# Nanobody design against a Paenibacillus MmcQ/YjbR protein

The nanobody covers a largely helical surface, with adjoining loops, on an MmcQ/YjbR family DNA-binding protein from Paenibacillus. All structures and outcomes here are model predictions, untested by experiment.

Target sequence: MANHYDVYYKDNEFMNRIREIGLSFPGAEEKPDELGHITFKVKDKTFVRVGEREGVYSASLRTSKETQSFVLSDQSAPYYRTPYVGQHGWISVASDADIDWEHVKQLAEEAYLRTAPKKKKA

Starting nanobody: QVQLQESGGGLVQAGGSLRLSCAASGNTSGIFLVGWYRQAPGKEREFVAGIRNNTRIGYADSVKGRFTISRDNAKNTVYLQMNSLKPEDTAVYYCAVTILDRGESLSADDYWGQGTQVTVSS

Predicted structure:
């Protein structure tokens, strides 16, 4: 139970790319959760969550219902509605798909901006 | 603040056409996603068409080939050309935008118009 996280630290292109993206934002931190996932958080709120099952990794991104609907309208792209929390606008991509990492980065940036504490310009 | 004003709705016979307009005013810099959504009585609001990051266009399956989204950046206006209308297209149509602020504000905000009624008779 406690050692499931080892799969996230093996040499892994998917994890290397998602870590590079998730940690690129101001104040973003990587933290394990209680359910066997790796999360990327800002001010203790998750904007990206990563899971692994039987060698397939997935990244889930906290966007909006509107962004989710738009992204899923392109059925040629590898995104899908996140199980269990997809009704809240989360979308996912899996490591066994052909991933456009620039597009994932754009979605992660939106997720970060929606999650980060809002500040007014001084 | 962004204000959105839809126009062009009305009553039309099945097989007919309508063109909806969505005029945006206020601080329109940072518009990242602009789209049309619709809600029929007793149903959830659903995505119809959108333009993301000024380059990606998407359509719901139910309207592909019949509806075309376009925009005129000089007028800050987005259009929805609706051809071959069916009674199932009867709904209130809403324009909505997502604005991203990557600067000091670090925010993602959504703005909605008030809607315009489209009624397609048999």
């Amino acid at each position: 139970m406690a050692n499931h996280y080892d799969v996230y630290y093996k040499d892994n292109e998917f994890m290397n790319r998602i870590r590079e993206i998730g940690l690129s934002f101001p104040g973003a931190e990587e933290k394990p959760d209680e359910l066997g996932h790796i999360t990327f958080k800002v001010k203790d709120k998750t904007f990206v969550r990563v899971g692994e099952r039987e060698g397939v990794y997935s990244a889930s991104l906290r966007t909006s219902k509107e962004t989710q609907s738009f992204v899923l309208s392109d059925q040629s792209a590898p995104y899908y509605r996140t199980p269990y929390v997809g009704q809240h606008g989360w979308i996912s991509v899996a490591s066994d798909a052909d991933i456009d990492w620039e597009h994932v980065k754009q979605l992660a940036e939106e997720a970060y901006l929606r999650t980060a504490p809002k500040k007014k310009k001084a | 603040q962004v204000q959105l004003q839809e126009s062009g709705g009305g009553l039309v016979q099945a097989g007919g056409s309508l063109r909806l307009s969505c005029a945006a005013s206020g601080n329109t810099s940072g518009i990242f996603l602009v789209g049309w959504y619709r809600q029929a009585p007793g149903k959830e609001r659903e995505f119809v068409a959108g333009i993301r990051n000024n380059t990606r266009i998407g359509y719901a399956d139910s309207v592909k080939g019949r509806f075309t989204i376009s925009r005129d950046n000089a007028k800050n206006t987005v259009y929805l050309q609706m051809n071959s209308l069916k009674p199932e297209d009867t709904a209130v149509y809403y324009c909505a935008v997502t604005i991203l602020d990557r600067g000091e504000s670090l925010s993602a905000d959504d703005y909605w118009g008030q809607g315009t009624q489209v009624t397609v008779s048999s």

Numbering is sequential along each chain rather than by an antibody scheme. Replacements are always in the binder. Each design is compared with the template, the best design so far.

## Design 1: R52T, S105T

What do threonines in CDR2 and CDR3 do?

Result: They are predicted to stabilize the complex, and this design becomes the template. T52 gives up arginine's hydrogen bond to target H103 but still packs against target F70, while position 105 remains peripheral. Binder L100 gains contact with target E110 as binder L33 leaves target E66, so the benefit may come from repacking.

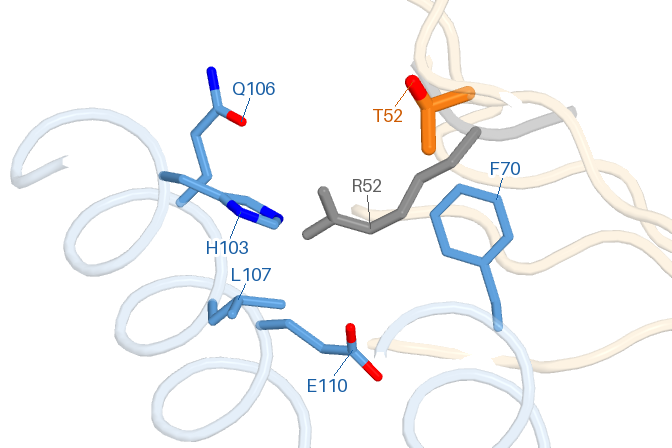
R52T near target F70 and H103, with the old side chain gray, the new one orange and target residues blue. Here and below, any dashes link polar atoms that lie close in one sampled model; the description keeps to bonds found in a majority of the models.

## Design 2: L33Y, R102G

How does an aromatic in CDR1 combine with glycine in CDR3?

Result: Predicted affinity is essentially unchanged, and the template stays. Tyrosine lies against target F70 as leucine did. Glycine forfeits the salt bridge to target E109, a loss perhaps offset by a new hydrogen bond from binder Y37 to the target E66 backbone.

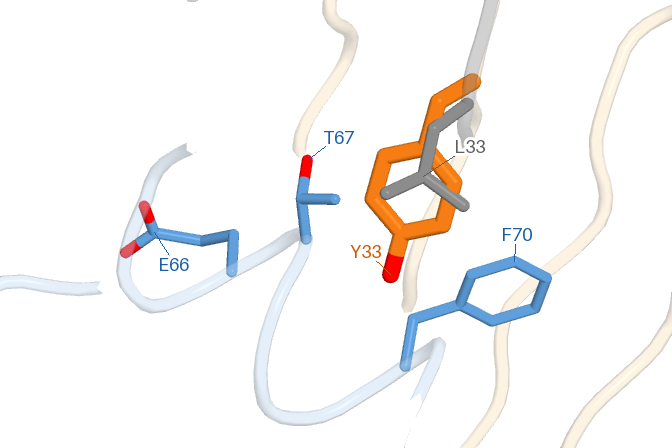
L33Y beside target E66, T67 and F70.

## Design 3: G50D, I51Y

What follows from enlarging neighboring CDR2 residues?

Result: The design is far inferior by the score and is dropped. Both original residues only graze target F70, and the variant has no reliable pose. Aspartate may fit poorly beside that nonpolar ring, or tyrosine may disturb the nanobody's fold.

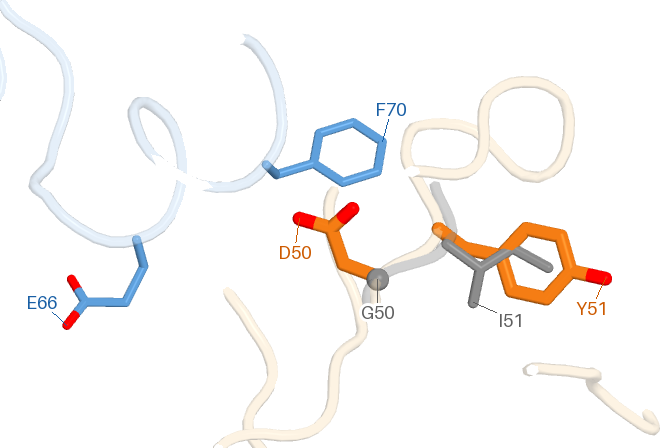
G50D and I51Y overlaid on the template's pose, near target E66 and F70.

## Design 4: I57D, Y59W, L100G, S107R

How do these CDR2 and CDR3 replacements fare?

Result: Predicted affinity is much lower, so the template stays. No dependable pose emerges. Positions 57 and 59 had little contact, but glycine removes the leucine resting on target E110 and L113, and arginine brings positive charge toward target K118. Either could contribute.

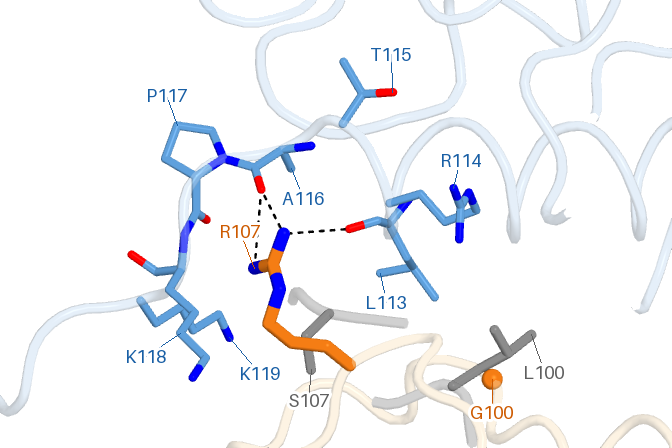
S107R and L100G near target L113, R114 and K118.

## Design 5: F32H, L33F, G50N, D109N

What happens with replacements in all three CDRs?

Result: They are predicted to destabilize the complex greatly and are discarded. Neutral N109 cannot keep the salt bridge to target K118, and H32 makes no lasting contact. N50 now touches target F70, while F33 shifts to target T67 and binder R56 loses F70, suggesting crowding around the ring.

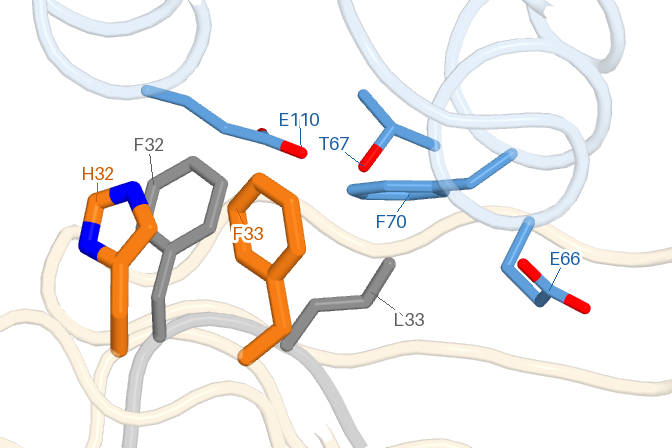
L33F and F32H near target T67, F70 and E110.

## Design 6: F32M, L33I, E104L, L106D

What comes of reshaping CDR1 while moving a CDR3 charge?

Result: The score is about level, and the template stays. I33 contacts target T67 as well as F70, while positions 32 and 104 remain marginal. D106 trades target L113 for K119, which also gains a backbone hydrogen bond from binder G103. Binder D61 loses its bond to target Q75, so gains and losses may cancel.

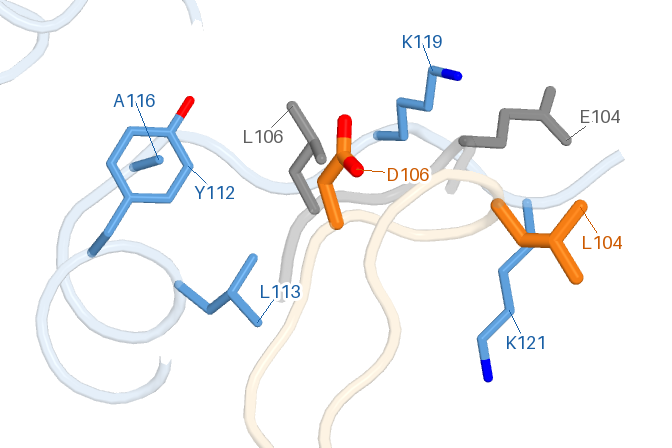
L106D and E104L near target L113 and K119.

## Design 7: N54D, T98I

What do an acid in CDR2 and a hydrophobic residue in CDR3 do?

Result: Predicted affinity hardly moves, and neither replacement is kept. Aspartate preserves asparagine's hydrogen bond to target Q106. Isoleucine, like threonine, only brushes target T67, E110 and R114.

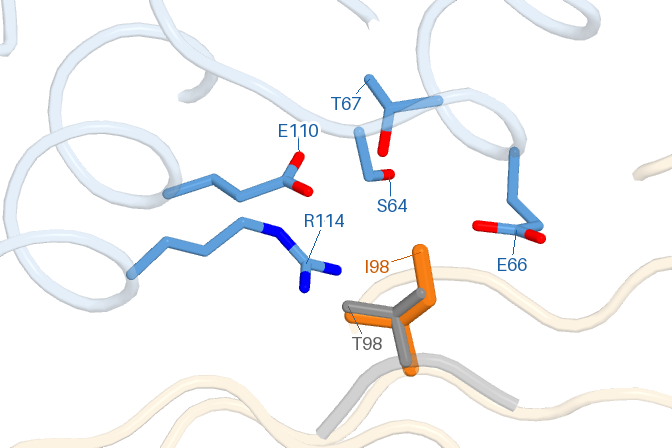
T98I near target T67, E110 and R114.

## Design 8: L100I, R102Q, S107G, D109G

How does this reworking of CDR3 fare?

Result: It is predicted to destabilize the complex severely and is set aside. The salt bridge to target E109 becomes a hydrogen bond, and the glycines give up packing and charge pairing with target K118. Binder positions 100 and 106 both stop packing against target L113, which plausibly loosens the whole loop.

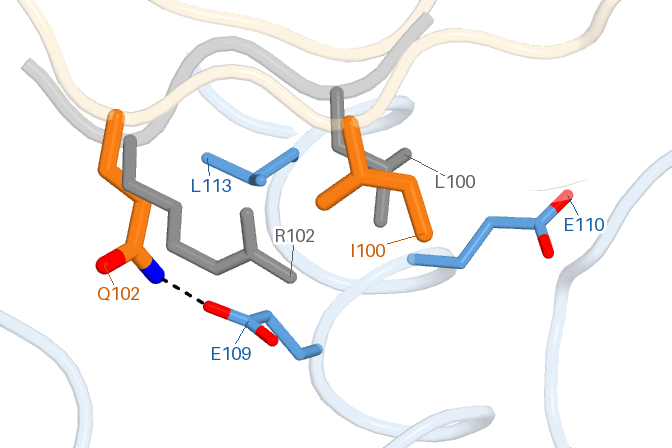
L100I and R102Q near target E109, E110 and L113.

## Design 9: N54D, G58N, D110S

What is the effect of these polar replacements in CDR2 and CDR3?

Result: This design is superior by the score and becomes the template. N58 packs against target F70 and hydrogen-bonds to its backbone, where glycine offered almost nothing. S110 sacrifices a salt bridge to target R114 but replaces a likely repulsion from target E66 with a hydrogen bond. D54 retains the bond to target Q106, as in design 7, so the other replacements probably matter more.

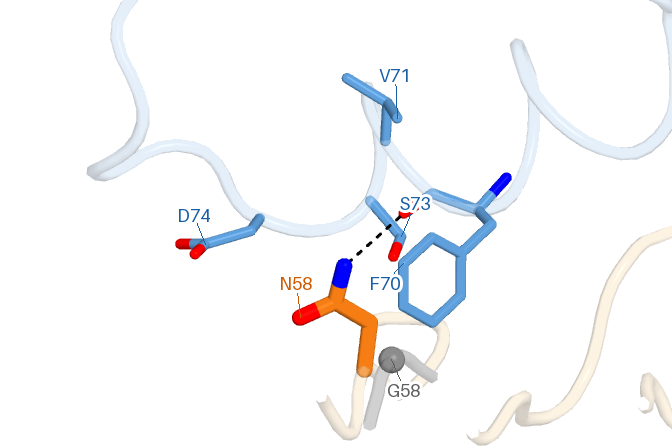
G58N near target F70, S73 and D74.

## Design 10: T52A, N53S, T98V, I99V

What do small side chains in CDR2 and CDR3 do?

Result: Predicted affinity is higher, making this the new template. Valine, shaped like threonine but nonpolar, packs against target E110 from position 98. A52 still meets target F70, while positions 53 and 99 have no stable contact. Binder L33 adds target T67, binder Y37 bonds to the target E66 backbone, and binder D54 trades its bond to target Q106 for packing. A closer overall fit may explain the gain.

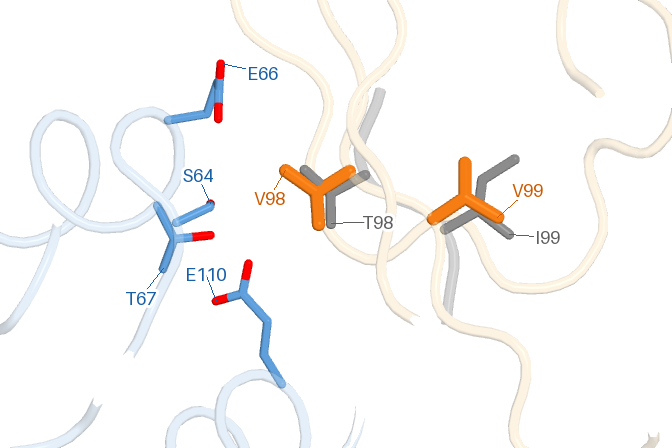
T98V and I99V, with target E66, T67 and E110.

## Design 11: F32Y, Y59N, E104D, D109A

How does the template respond to these replacements across the CDRs?

Result: Predicted affinity is lower, and they are dropped. Tyrosine only skims target Q106 and E110, where phenylalanine packed, and binder V98 also loses E110. Alanine removes the salt bridge to target K118. These losses seem likelier causes than peripheral positions 59 and 104.

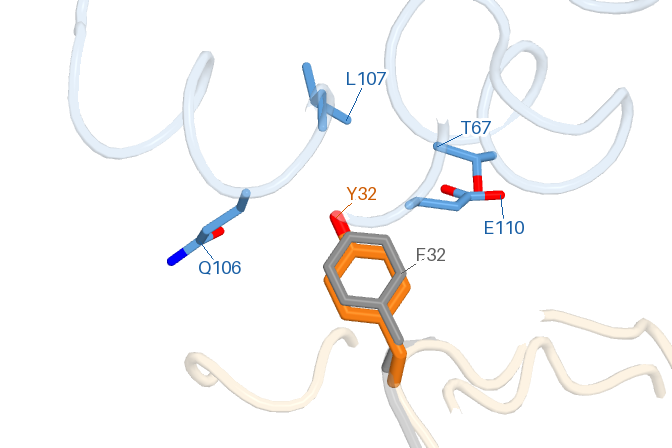
F32Y near target Q106, L107 and E110.

## Design 12: N58K, Y59R, E104G

What happens when CDR2 gains positive charge and CDR3 loses an acid?

Result: The design is far inferior by the score, so the template stays. Its binding mode is uncertain. Lysine displaces the asparagine bonded to the target F70 backbone, whereas the original residues at 59 and 104 hardly reached the target.

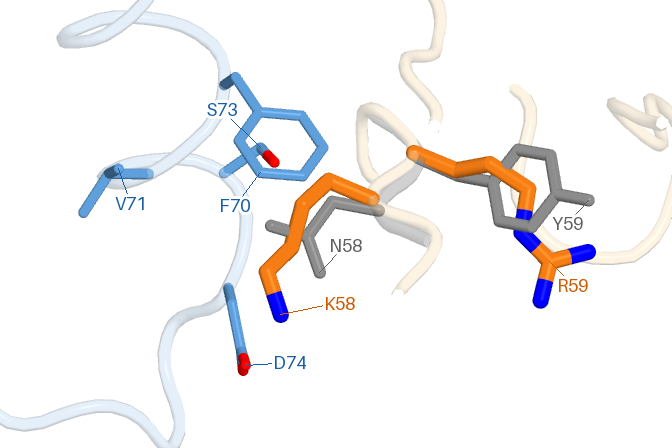
N58K and Y59R overlaid on the template's pose, near target F70, S73 and D74.

## Design 13: R56Y, D101E, A108V, S110D

How does an aromatic in CDR2 combine with these CDR3 replacements?

Result: The set is predicted to destabilize the complex greatly and is discarded. With no trustworthy pose, only the old contacts offer clues. Binder R56 lay against target F70 and H103 and paired with target D100, a salt bridge tyrosine cannot form. Valine may crowd target L113 and R114, and D110 returns an acid to the vicinity of target E66.

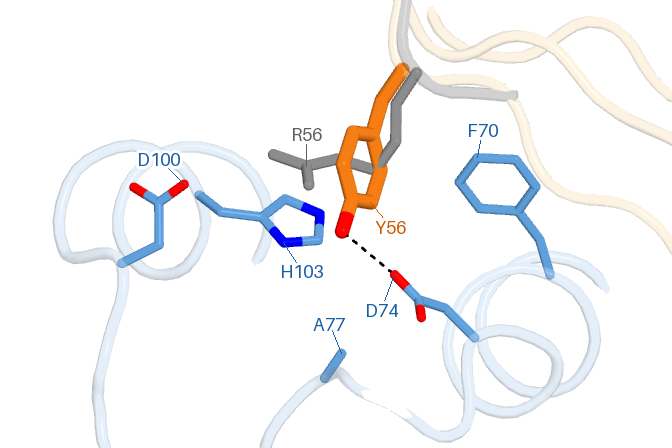
R56Y near target F70, D100 and H103.

## Design 14: N58D, Y59R

What do adjacent opposite charges in CDR2 do?

Result: Predicted affinity is much lower, and the template stays. Again the pose is unresolved. Aspartate lacks the amide donor with which asparagine can bond to the target F70 backbone. Y59R is shared with design 12, however, and could account for both outcomes.

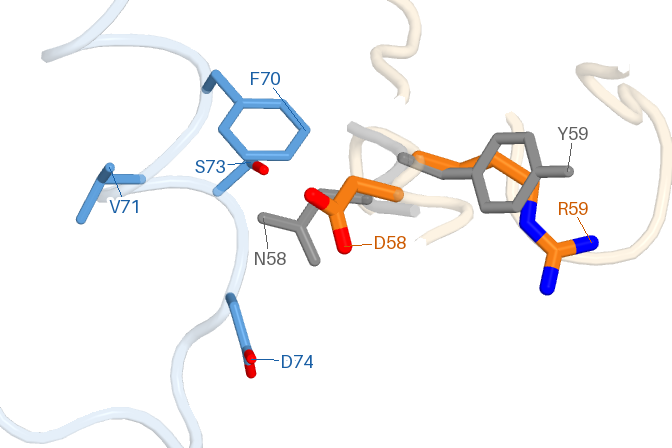
N58D and Y59R overlaid on the template's pose, near target F70, S73 and D74.

## Design 15: L33I, N58Y, L106E, D109N

What follows from these changes in shape and charge?

Result: The design is inferior by the score and is dropped. I33 preserves leucine's contacts. Y58 packs against target F70 and D74 but lacks the backbone hydrogen bond. E106 leaves target L113 and K119 for K118, whose salt bridge disappears with D109N. New contact between binder F32 and target L107 apparently cannot compensate.

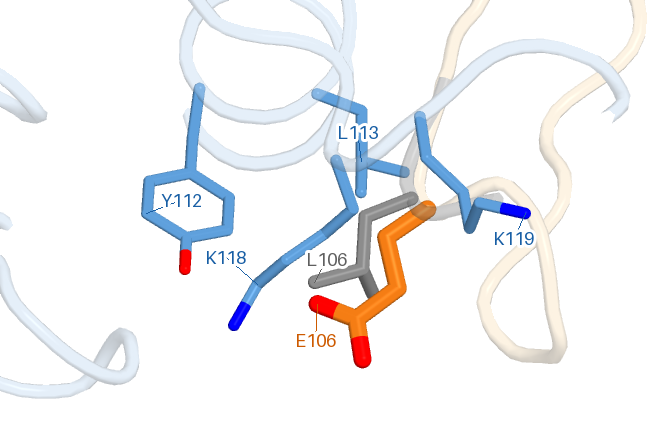
L106E near target L113, K118 and K119.

## Design 16: G50F, D101M, T105W, A108E

How do larger side chains in CDR2 and CDR3 fare?

Result: Predicted affinity falls sharply, so the template stays. The variant cannot be placed reliably. Phenylalanine may crowd target F70, and glutamate may not fit where alanine met target L113 and R114. Tryptophan could disturb the backbone hydrogen bond between binder 105 and target K119.

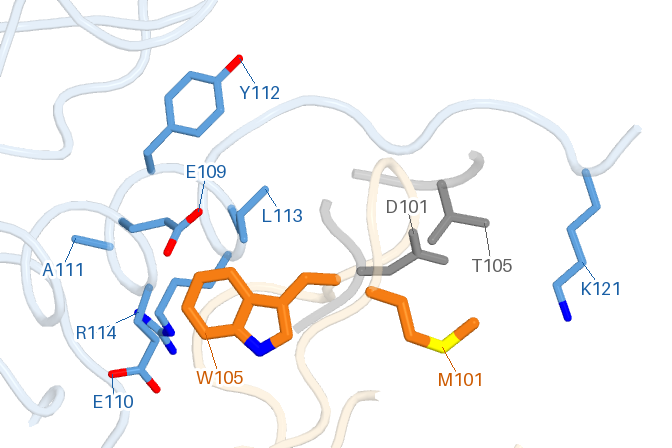
T105W and D101M overlaid on the template's pose, near target E109, L113 and K121.

## Design 17: L33Y, V98H

What do polar rings in CDR1 and CDR3 do?

Result: They are predicted to destabilize the complex and are not kept. Y33 adds hydrogen bonds to target T67, and binder R45 pairs with target E66. However, H98 moves from target E110 to E66, binder Y37 and S110 lose their bonds to E66, and binder D54 loses target Q106. Since L33Y appeared in the neutral design 2, histidine is the likelier cause, though the templates differ.

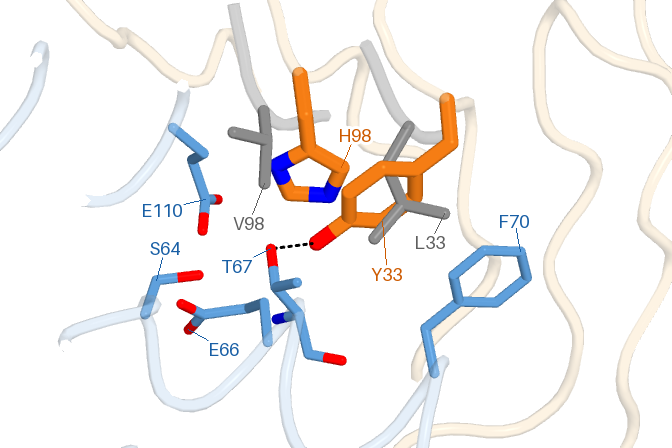
L33Y and V98H near target E66, T67, F70 and E110.

## The resulting nanobody

Design 10 is the overall best, with predicted affinity far higher than at the start. It carries R52A, N53S, N54D, G58N, T98V, I99V, S105T and D110S.

Final sequence: QVQLQESGGGLVQAGGSLRLSCAASGNTSGIFLVGWYRQAPGKEREFVAGIASDTRINYADSVKGRFTISRDNAKNTVYLQMNSLKPEDTAVYYCAVVVLDRGETLSADSYWGQGTQVTVSS

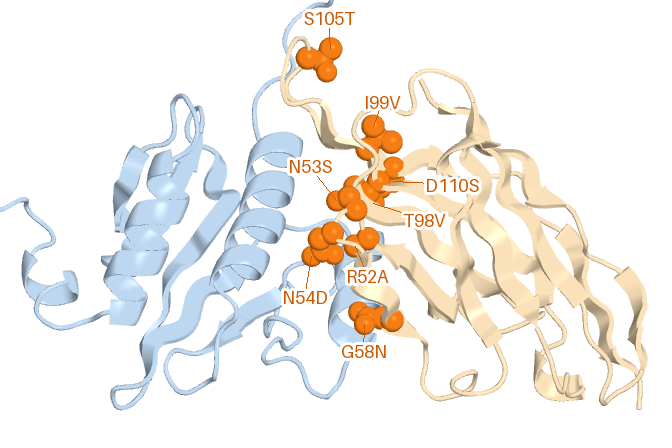
The whole final complex, with the target pale blue, the binder pale orange and side chains that differ from the start as orange spheres.

## What this target wants

The predictions favor surrounding target F70 with binder L33, framework F47, a small residue at 52, R56 and N58. Arginine at 56 also reaches target D100, and asparagine at 58 bonds to the backbone. Beside target E66, they favor neutral hydrogen-bonding groups: binder Y37, S110 and W112.

Along the target helix bearing E110 and L113, they favor nonpolar packing from binder F32, V98, L100, L106 and a compact A108. Binder D109 pairs with target K118, and every design replacing it is inferior by the score. The salt bridge from binder R102 to target E109 appears more dispensable.

The predictions argue against enlarging binder G50, removing the acid at 109, stripping nonpolar cover from target L113, or placing charges at binder 58 and 59. Because every design combines replacements, these preferences remain inferences.